Reshaping a nanobody against the sulfur relay protein DsrC

The starting design was a 119-residue nanobody with all three binding loops laid against a largely helical face of DsrC, a sulfur relay protein from Bacteroidota. Every structure and binding outcome here was computed, and none was measured.

The target sequence was MEKIIAGKIINMTEDGYLIKSSEWTIDVARELAHEEGLLLLPEHFRVIEFLRHLHTSNQNITLRQISKSNVADIKTLYELFPGAPLKKAARIAGIPKPTSCV

The nanobody began as QVQLVESGGGLVQPGGSLRLSCAASGSISSFSTVGWYRQAPGEQRESVASMFSNGGTLYADSVKGRFTISRDNAKNTVALQMNSLKPEDTAVYYCHARYLNVRSLTEYWGQGTQVTVSS

Backbone model:
Amino acid sequence: MEKIIAGKIINMTEDGYLIKSSEWTIDVARELAHEEGLLLLPEHFRVIEFLRHLHTSNQNITLRQISKSNVADIKTLYELFPGAPLKKAARIAGIPKPTSCV
Amino acid sequence: QVQLVESGGGLVQPGGSLRLSCAASGSISSFSTVGWYRQAPGEQRESVASMFSNGGTLYADSVKGRFTISRDNAKNTVALQMNSLKPEDTAVYYCHARYLNVRSLTEYWGQGTQVTVSS
């Protein structure tokens, strides 16, 4: 579906994920985070950047991989993205919906 | 403006080692990500190793266990230790830095250093 984000028409899945990760910008990220009730801080951007690197490198996106990388521990990840941290972080990062349950 | 200058490339035999270094004109600790990319002839540039602001790392699967990224904030340098080199590691290696915050995204690239792995 099409959605206006940051003054641009962006194609999204029904679940609210970017279809084209190349359309992602900082403004898109901030607007998606606002929909989730989040104000993005530098620590959020560190996680977002890591997820985008995983995606462009065709690597699996899991909580274990984030934890093993030392980009964030699990406690911090839940603090930054409460509820479903991997799904929220991936949505805000403009990458596909992860297959993980969290 | 930040400048990145690579050094340490060269010709090495398979199984050998090289250490790449990247000197930055600005404080390296202020970047959100620093790292190394490589590009072989006819291929797209690919991420090899990255280090994030808190020291977390990410490696390409093809180099895990063989390459190690490190940084020295006092010397303002980023290094890539490359061990057990293979012919398929032959490429131009680029130092990369990214400054990402809530307001801006800026990227800097070095000029590249050639690494050639051959008998």

Numbering is sequential along each chain, without an antibody scheme. The target's Glu49 was central, engaging the binder's Ser32 and Thr33 in CDR1 and Arg98 in CDR3. CDR2 covered the target's Phe50 and His53, while CDR3 reached its Phe45. Each variant was built on the best design so far, the template, and compared with it.

We began with serine 50 to glutamate, phenylalanine 52 to arginine and arginine 103 to asparagine. Phe52 had nestled among target Arg46, Glu49, Phe50, His53 and Val71; the others made only glancing contact. The prediction was a far looser binder, with no reliable pose. Burying charge in place of that ring was probably costly.

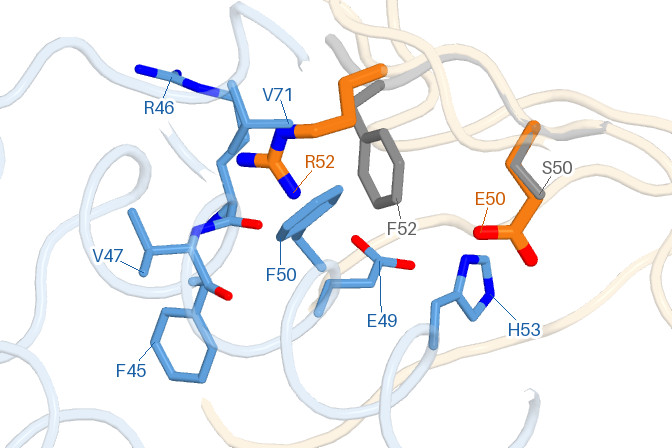
Phenylalanine 52 to arginine and serine 50 to glutamate are overlaid on the template's pose near target Phe50 and His53, with old side chains gray, new ones orange and target residues blue. Each close-up shows one of several predicted models, with close polar atoms joined by dashes; the text counts only contacts that most of the models share.

Next came threonine 33 to arginine, asparagine 54 to isoleucine and asparagine 101 to methionine. Thr33 had hydrogen-bonded to target Glu49 and Asn54 to the backbone of Asn70 and Val71, while Asn101 grazed Ile26 and Phe45. These mutations yielded much weaker predicted binding. No dependable pose emerged, perhaps because arginine crowded Glu49.

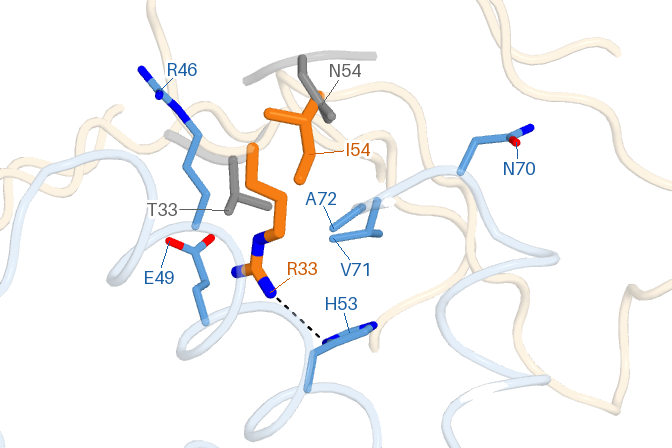
Asparagine 54 to isoleucine and threonine 33 to arginine appear near target Glu49, Asn70 and Val71.

Tyrosine 59 to histidine came with valine 102 to proline. Their backbones had bonded to target Gln59 and Arg30 respectively, and the valine leaned on Phe45. Next to the template, this variant was predicted to bind better, and replaced it. Both backbone bonds survived, while the binder's Arg98 lost its salt bridge, so the contacts did not explain the gain.

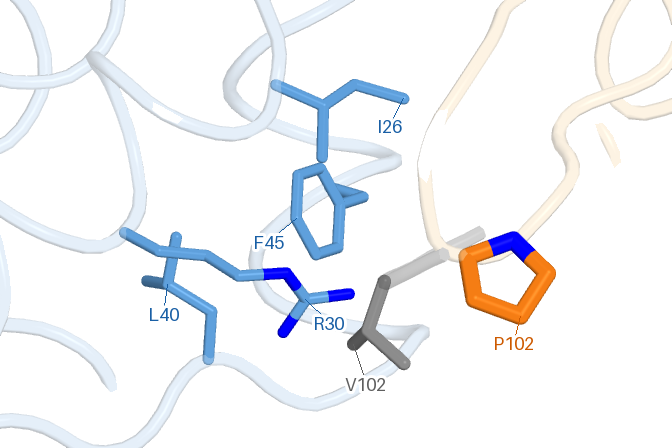
Valine 102 to proline appears near target Arg30 and Phe45.

Then came serine 53 to tyrosine and leucine 58 to isoleucine. The serine had brushed target Arg46, and the leucine rested on Phe50, His53 and Leu54. The pair was expected to weaken the complex greatly. Without a trustworthy pose, the cause remained unclear.

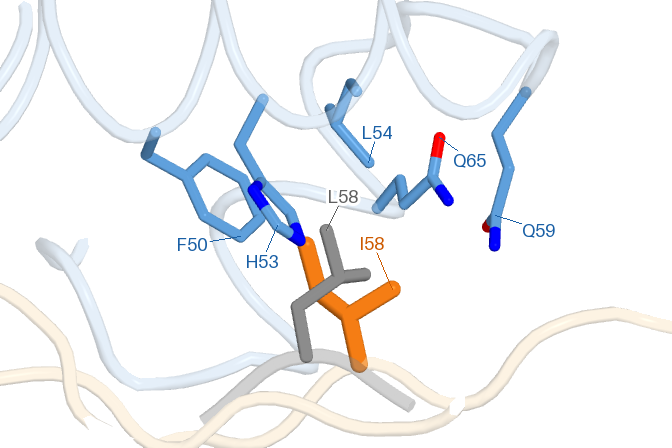
Leucine 58 to isoleucine appears near target Phe50, His53 and Leu54.

Serine 53 to tyrosine returned with threonine 33 to serine and leucine 105 to aspartate. The old residues had met target Arg46, Glu49 and Ile26 respectively. The modelled complex appeared far more stable, and all three were kept. Tyr53 lay against target Arg46, Ser33 preserved the Glu49 bond, and Asp105 made little contact. An aromatic face along arginine plausibly helped, although the same tyrosine had just fared poorly in other company.

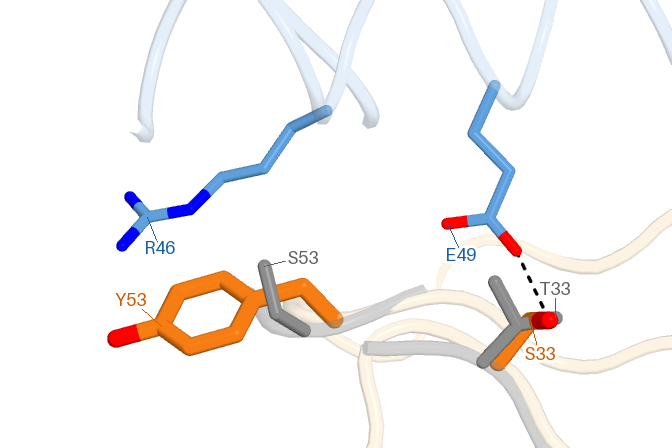
Threonine 33 to serine and serine 53 to tyrosine appear beside target Arg46 and Glu49.

Another variant combined serine 32 to lysine, glycine 56 to serine and arginine 98 to lysine. Ser32 had bonded to target Glu49, Gly56 skimmed Ser69, and Arg98 sat near the target's like-charged Arg52. Predicted binding trailed the template's badly, with no settled pose. Larger side chains may not have fitted at 32 and 56.

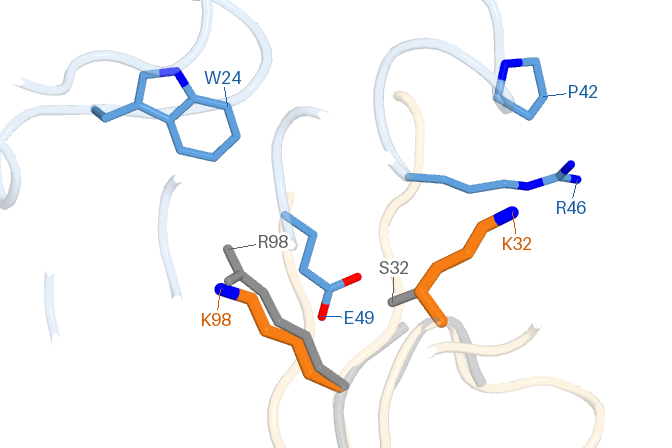
Arginine 98 to lysine and serine 32 to lysine are overlaid on the template's pose near target Trp24 and Glu49.

We moved to asparagine 54 to glycine, leucine 58 to isoleucine and arginine 103 to tyrosine. On the target, the asparagine had bonded to Asn70 and Val71, the leucine met His53, Leu54 and Gln59, and the arginine grazed Ile26 and Arg30. This binder was predicted to be tighter and became the template. Ile58 covered target Phe50, His53 and Leu54, while Gly54 and Tyr103 touched little. Better hydrophobic fit may have helped, as may the end of Arg98's close approach to target Arg52.

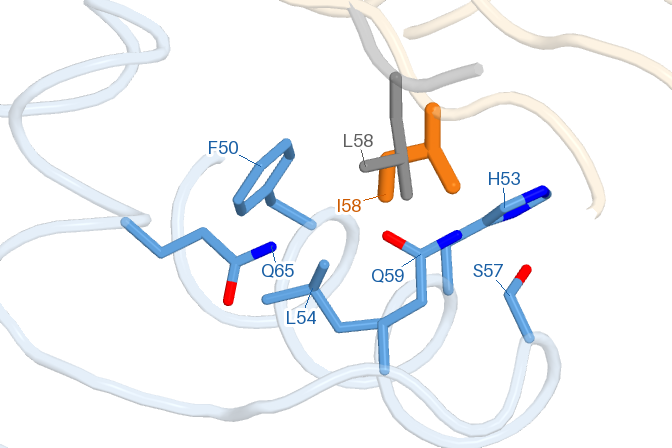
Leucine 58 to isoleucine appears among target Phe50, His53, Leu54 and Gln59.

Leucine 100 to threonine accompanied proline 102 to arginine. The leucine had lain against target Trp24, Phe45 and Glu49, and the proline by now against Leu41, Pro42 and Phe45. Together they gave a much looser binder in the model. Thr100 retained only Phe45, and Arg102 shifted to target Leu39, keeping its backbone bond. Lost hydrophobic coverage was the likely cost.

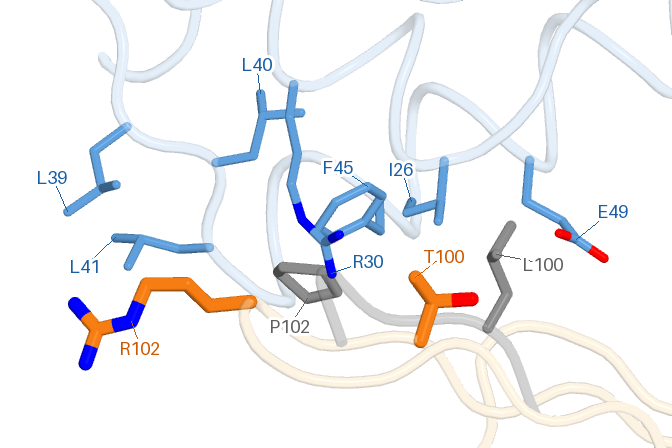
Proline 102 to arginine and leucine 100 to threonine appear near target Leu39 and Phe45.

Next were glycine 54 to leucine, isoleucine 58 to valine and arginine 98 to tyrosine. Only the isoleucine had made substantial contact, around target His53. Against the template, this variant was computed to bind far worse. Leu54 reached target Asn70 and Tyr98 met Glu49, but Val58 lost His53, suggesting that valine was too short.

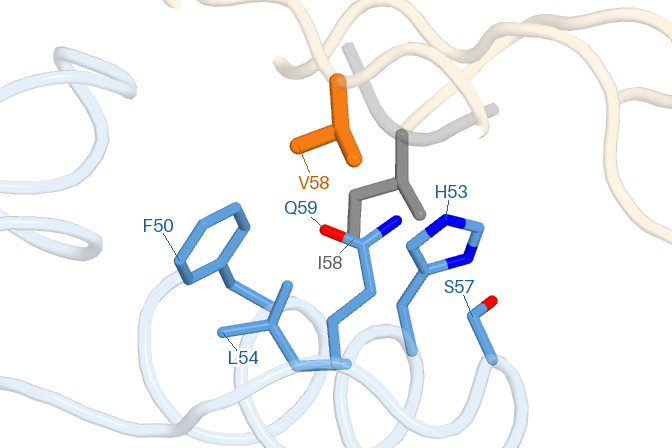
Isoleucine 58 to valine appears near target Phe50, His53 and Leu54.

Serine 32 to glutamine, serine 33 to aspartate and tyrosine 53 to phenylalanine followed. Both serines had bonded to target Glu49, and the tyrosine flanked Arg46. These mutations were expected to weaken the complex sharply. No convincing pose formed, possibly because Asp33 repelled the target's glutamate.

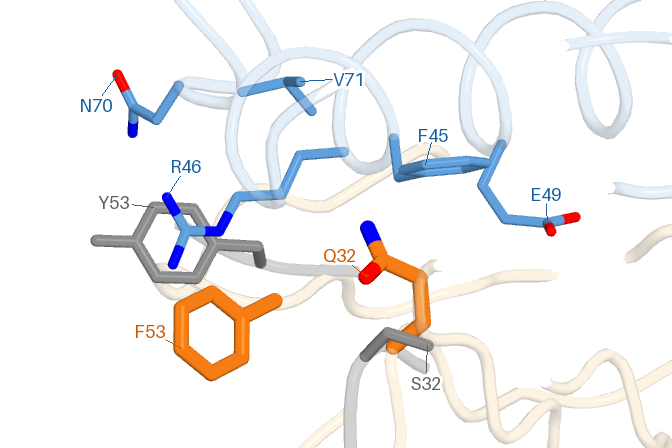
Tyrosine 53 to phenylalanine and serine 32 to glutamine appear near target Arg46 and Glu49.

Glycine 54 to asparagine, proline 102 to valine and tyrosine 103 to arginine restored three starting residues. Only the proline had been closely engaged, with target Arg30, Leu41, Pro42 and Phe45. Predicted binding resembled that of the template, which stayed. Val102 matched the proline's contacts, Asn54 bonded to target Asn70, and Arg103 remained peripheral. This hinted that the earlier gains owed more to the binder's Ile58 and His59, though neither was isolated.

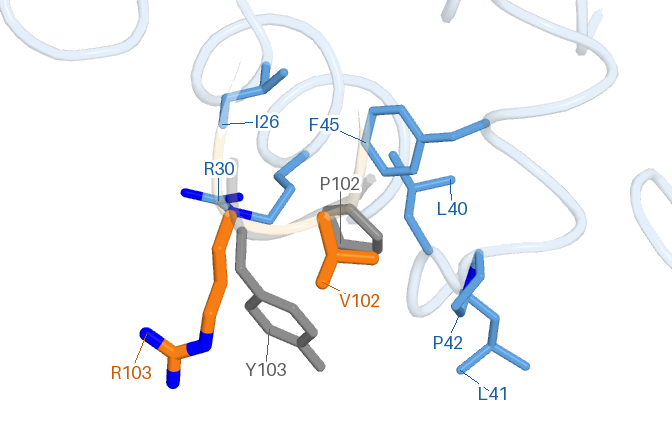
Proline 102 to valine and tyrosine 103 to arginine appear near target Arg30 and Phe45.

Tyrosine 53 to leucine was paired with glycine 56 to arginine. The tyrosine had rested on target Arg46, and the glycine now shared a backbone hydrogen bond with Ser69. The prediction was a much looser binder. Leu53 scarcely reached Arg46, and Arg56 touched Ser69 without the bond; either loss could have mattered.

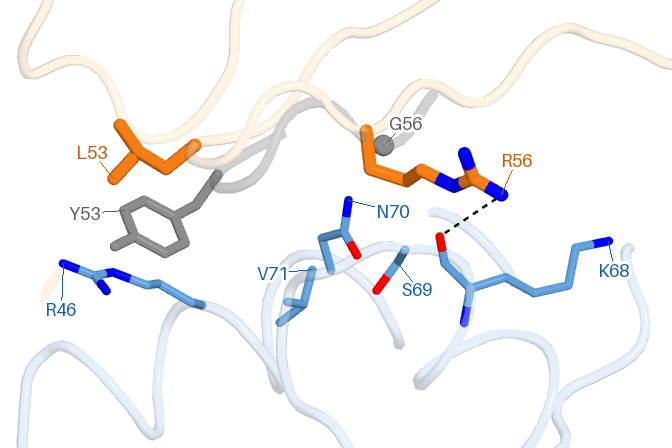
Glycine 56 to arginine and tyrosine 53 to leucine appear near target Arg46 and Ser69.

Those sites changed again with tyrosine 53 to glutamine and glycine 56 to threonine, alongside arginine 98 to serine, where the arginine had skimmed target Trp24 and Glu49. This yielded far weaker computed binding. Thr56 bonded to the backbone of target Asn70 and Ser98 to Glu49, but Gln53 found no steady partner. The new bonds apparently could not replace the ring and the Ser69 pairing.

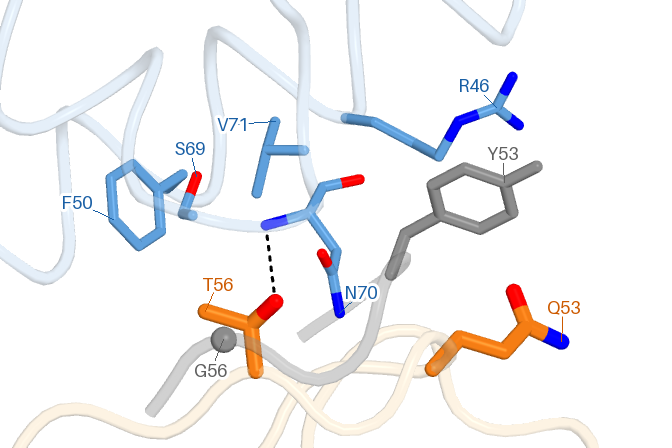
Glycine 56 to threonine and tyrosine 53 to glutamine appear near target Arg46, Ser69 and Asn70.

Then came serine 32 to glycine, glycine 56 to leucine and asparagine 101 to proline. The first two had bonded to target Glu49 and Ser69, while the asparagine touched little. Beside the template, this variant was predicted to bind far worse. It had no reliable pose, perhaps reflecting a missing hydroxyl and crowding at 56.

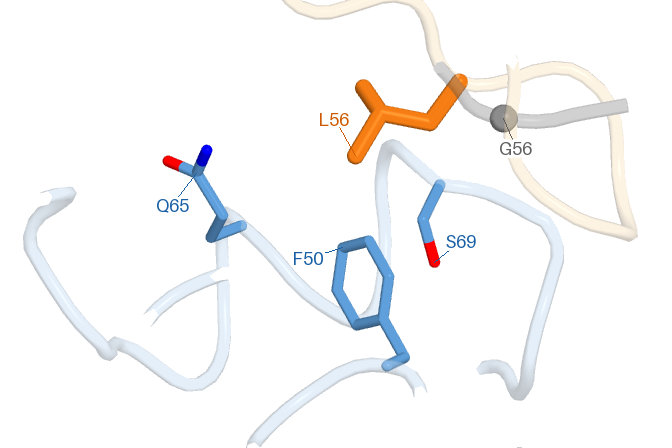
Glycine 56 to leucine appears near target Phe50 and Ser69.

Leucine 100 to phenylalanine and proline 102 to aspartate changed the two residues covering target Phe45. The modelled complex appeared less stable than the template's. Phe100 added target Ile26 and Ile48, but Asp102 lost Leu41 and Pro42. A charge on that nonpolar patch may have outweighed the ring's wider reach.

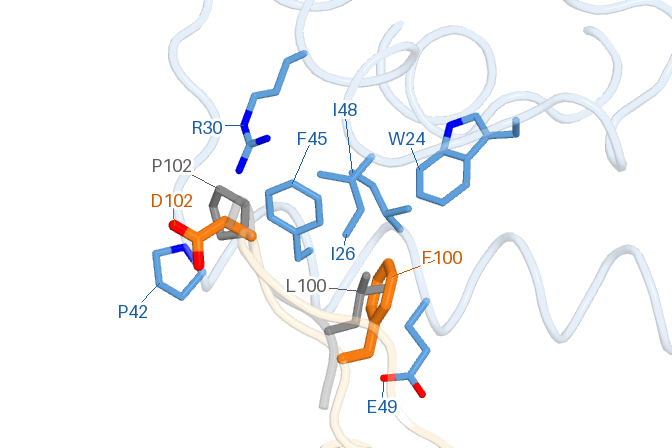
Leucine 100 to phenylalanine and proline 102 to aspartate appear near target Trp24, Pro42 and Phe45.

We turned to serine 50 to glutamine, phenylalanine 52 to histidine and asparagine 101 to isoleucine. Ser50 had bonded to target His53, Phe52 covered Glu49, Phe50 and His53, and Asn101 was marginal. Computed binding fell behind the template's. His52 kept the ring's contacts and bonded to target His53, while Gln50 lost that bond and Ile101 stayed marginal. The site perhaps preferred a less polar ring.

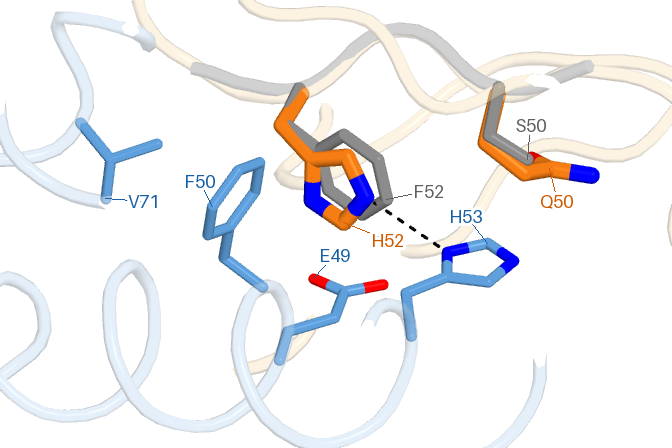
Phenylalanine 52 to histidine and serine 50 to glutamine appear near target Phe50 and His53.

Glycine 54 to phenylalanine came with asparagine 101 to aspartate. The glycine had brushed target Ser69 and Asn70, and the asparagine Ile26 and Phe45. The pair was expected to weaken the complex. Asp101 still touched little, while Phe54 spread over target Phe50, Ser69, Asn70 and Val71. The binder's Gly56 lost its backbone bond, suggesting that the ring displaced the loop.

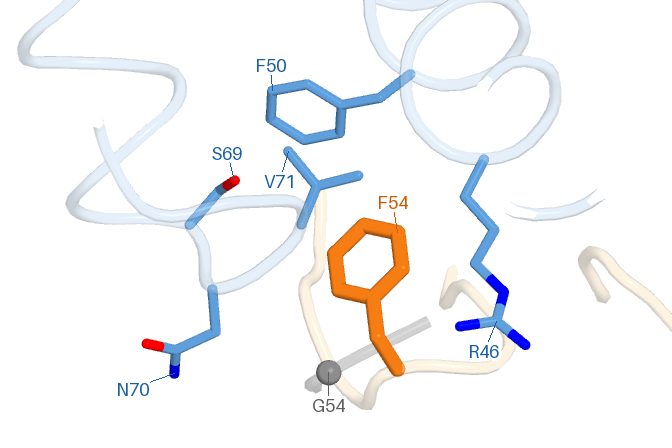
Glycine 54 to phenylalanine appears among target Phe50, Ser69, Asn70 and Val71.

Serine 32 to aspartate, serine 33 to arginine and glycine 56 to alanine replaced hydrogen-bond partners of target Glu49 and Ser69. The modelled complex looked far less stable than the template's. Arg33 and Arg98 formed salt bridges with target Glu49, but Asp32 pressed a like charge against it, and the backbone bonds to Ser69 and Gln59 vanished. Those costs probably outweighed the attraction.

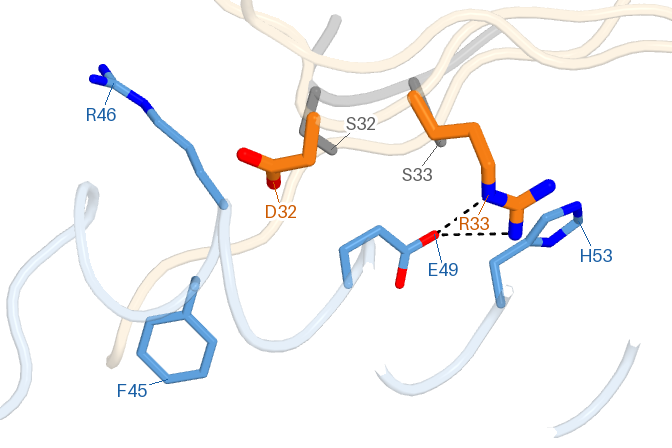
Serine 33 to arginine and serine 32 to aspartate appear near target Glu49 and His53.

The best design overall was therefore the seventh variant, predicted to bind far better than the start. It carried Ser33, Tyr53, Gly54, Ile58, His59, Pro102, Tyr103 and Asp105.

Its sequence was QVQLVESGGGLVQPGGSLRLSCAASGSISSFSSVGWYRQAPGEQRESVASMFYGGGTIHADSVKGRFTISRDNAKNTVALQMNSLKPEDTAVYYCHARYLNPYSDTEYWGQGTQVTVSS

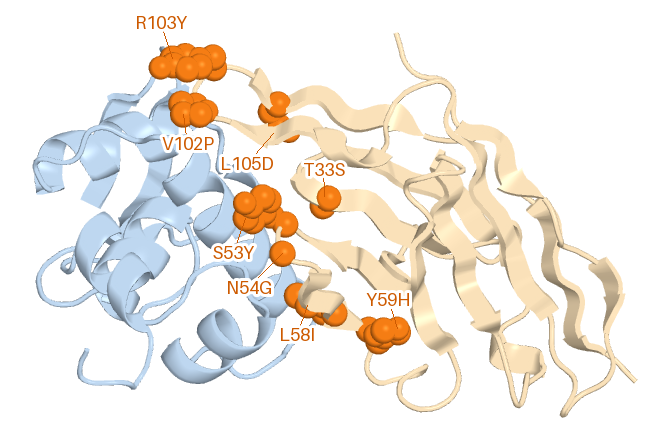
The whole final complex shows the target in pale blue and the binder in pale orange, with side chains changed from the start as orange spheres.

So what did DsrC want? Because mutations came in groups, the answers were inferences. The predictions favored small hydroxyl side chains at binder positions 32 and 33 for target Glu49, and at 50 for target His53. They favored phenylalanine at 52 and isoleucine at 58 over the target's Phe50 and His53, tyrosine at 53 along its Arg46, and glycine at 56, pairing with the backbone of its Ser69. Around target Phe45, they preferred nonpolar residues, with leucine at 100 and proline or valine at 102. They disfavored charges on those hydrophobic patches, acids or long side chains at 32 and 33, and bulk at 54 or 56, even when such variants made new contacts.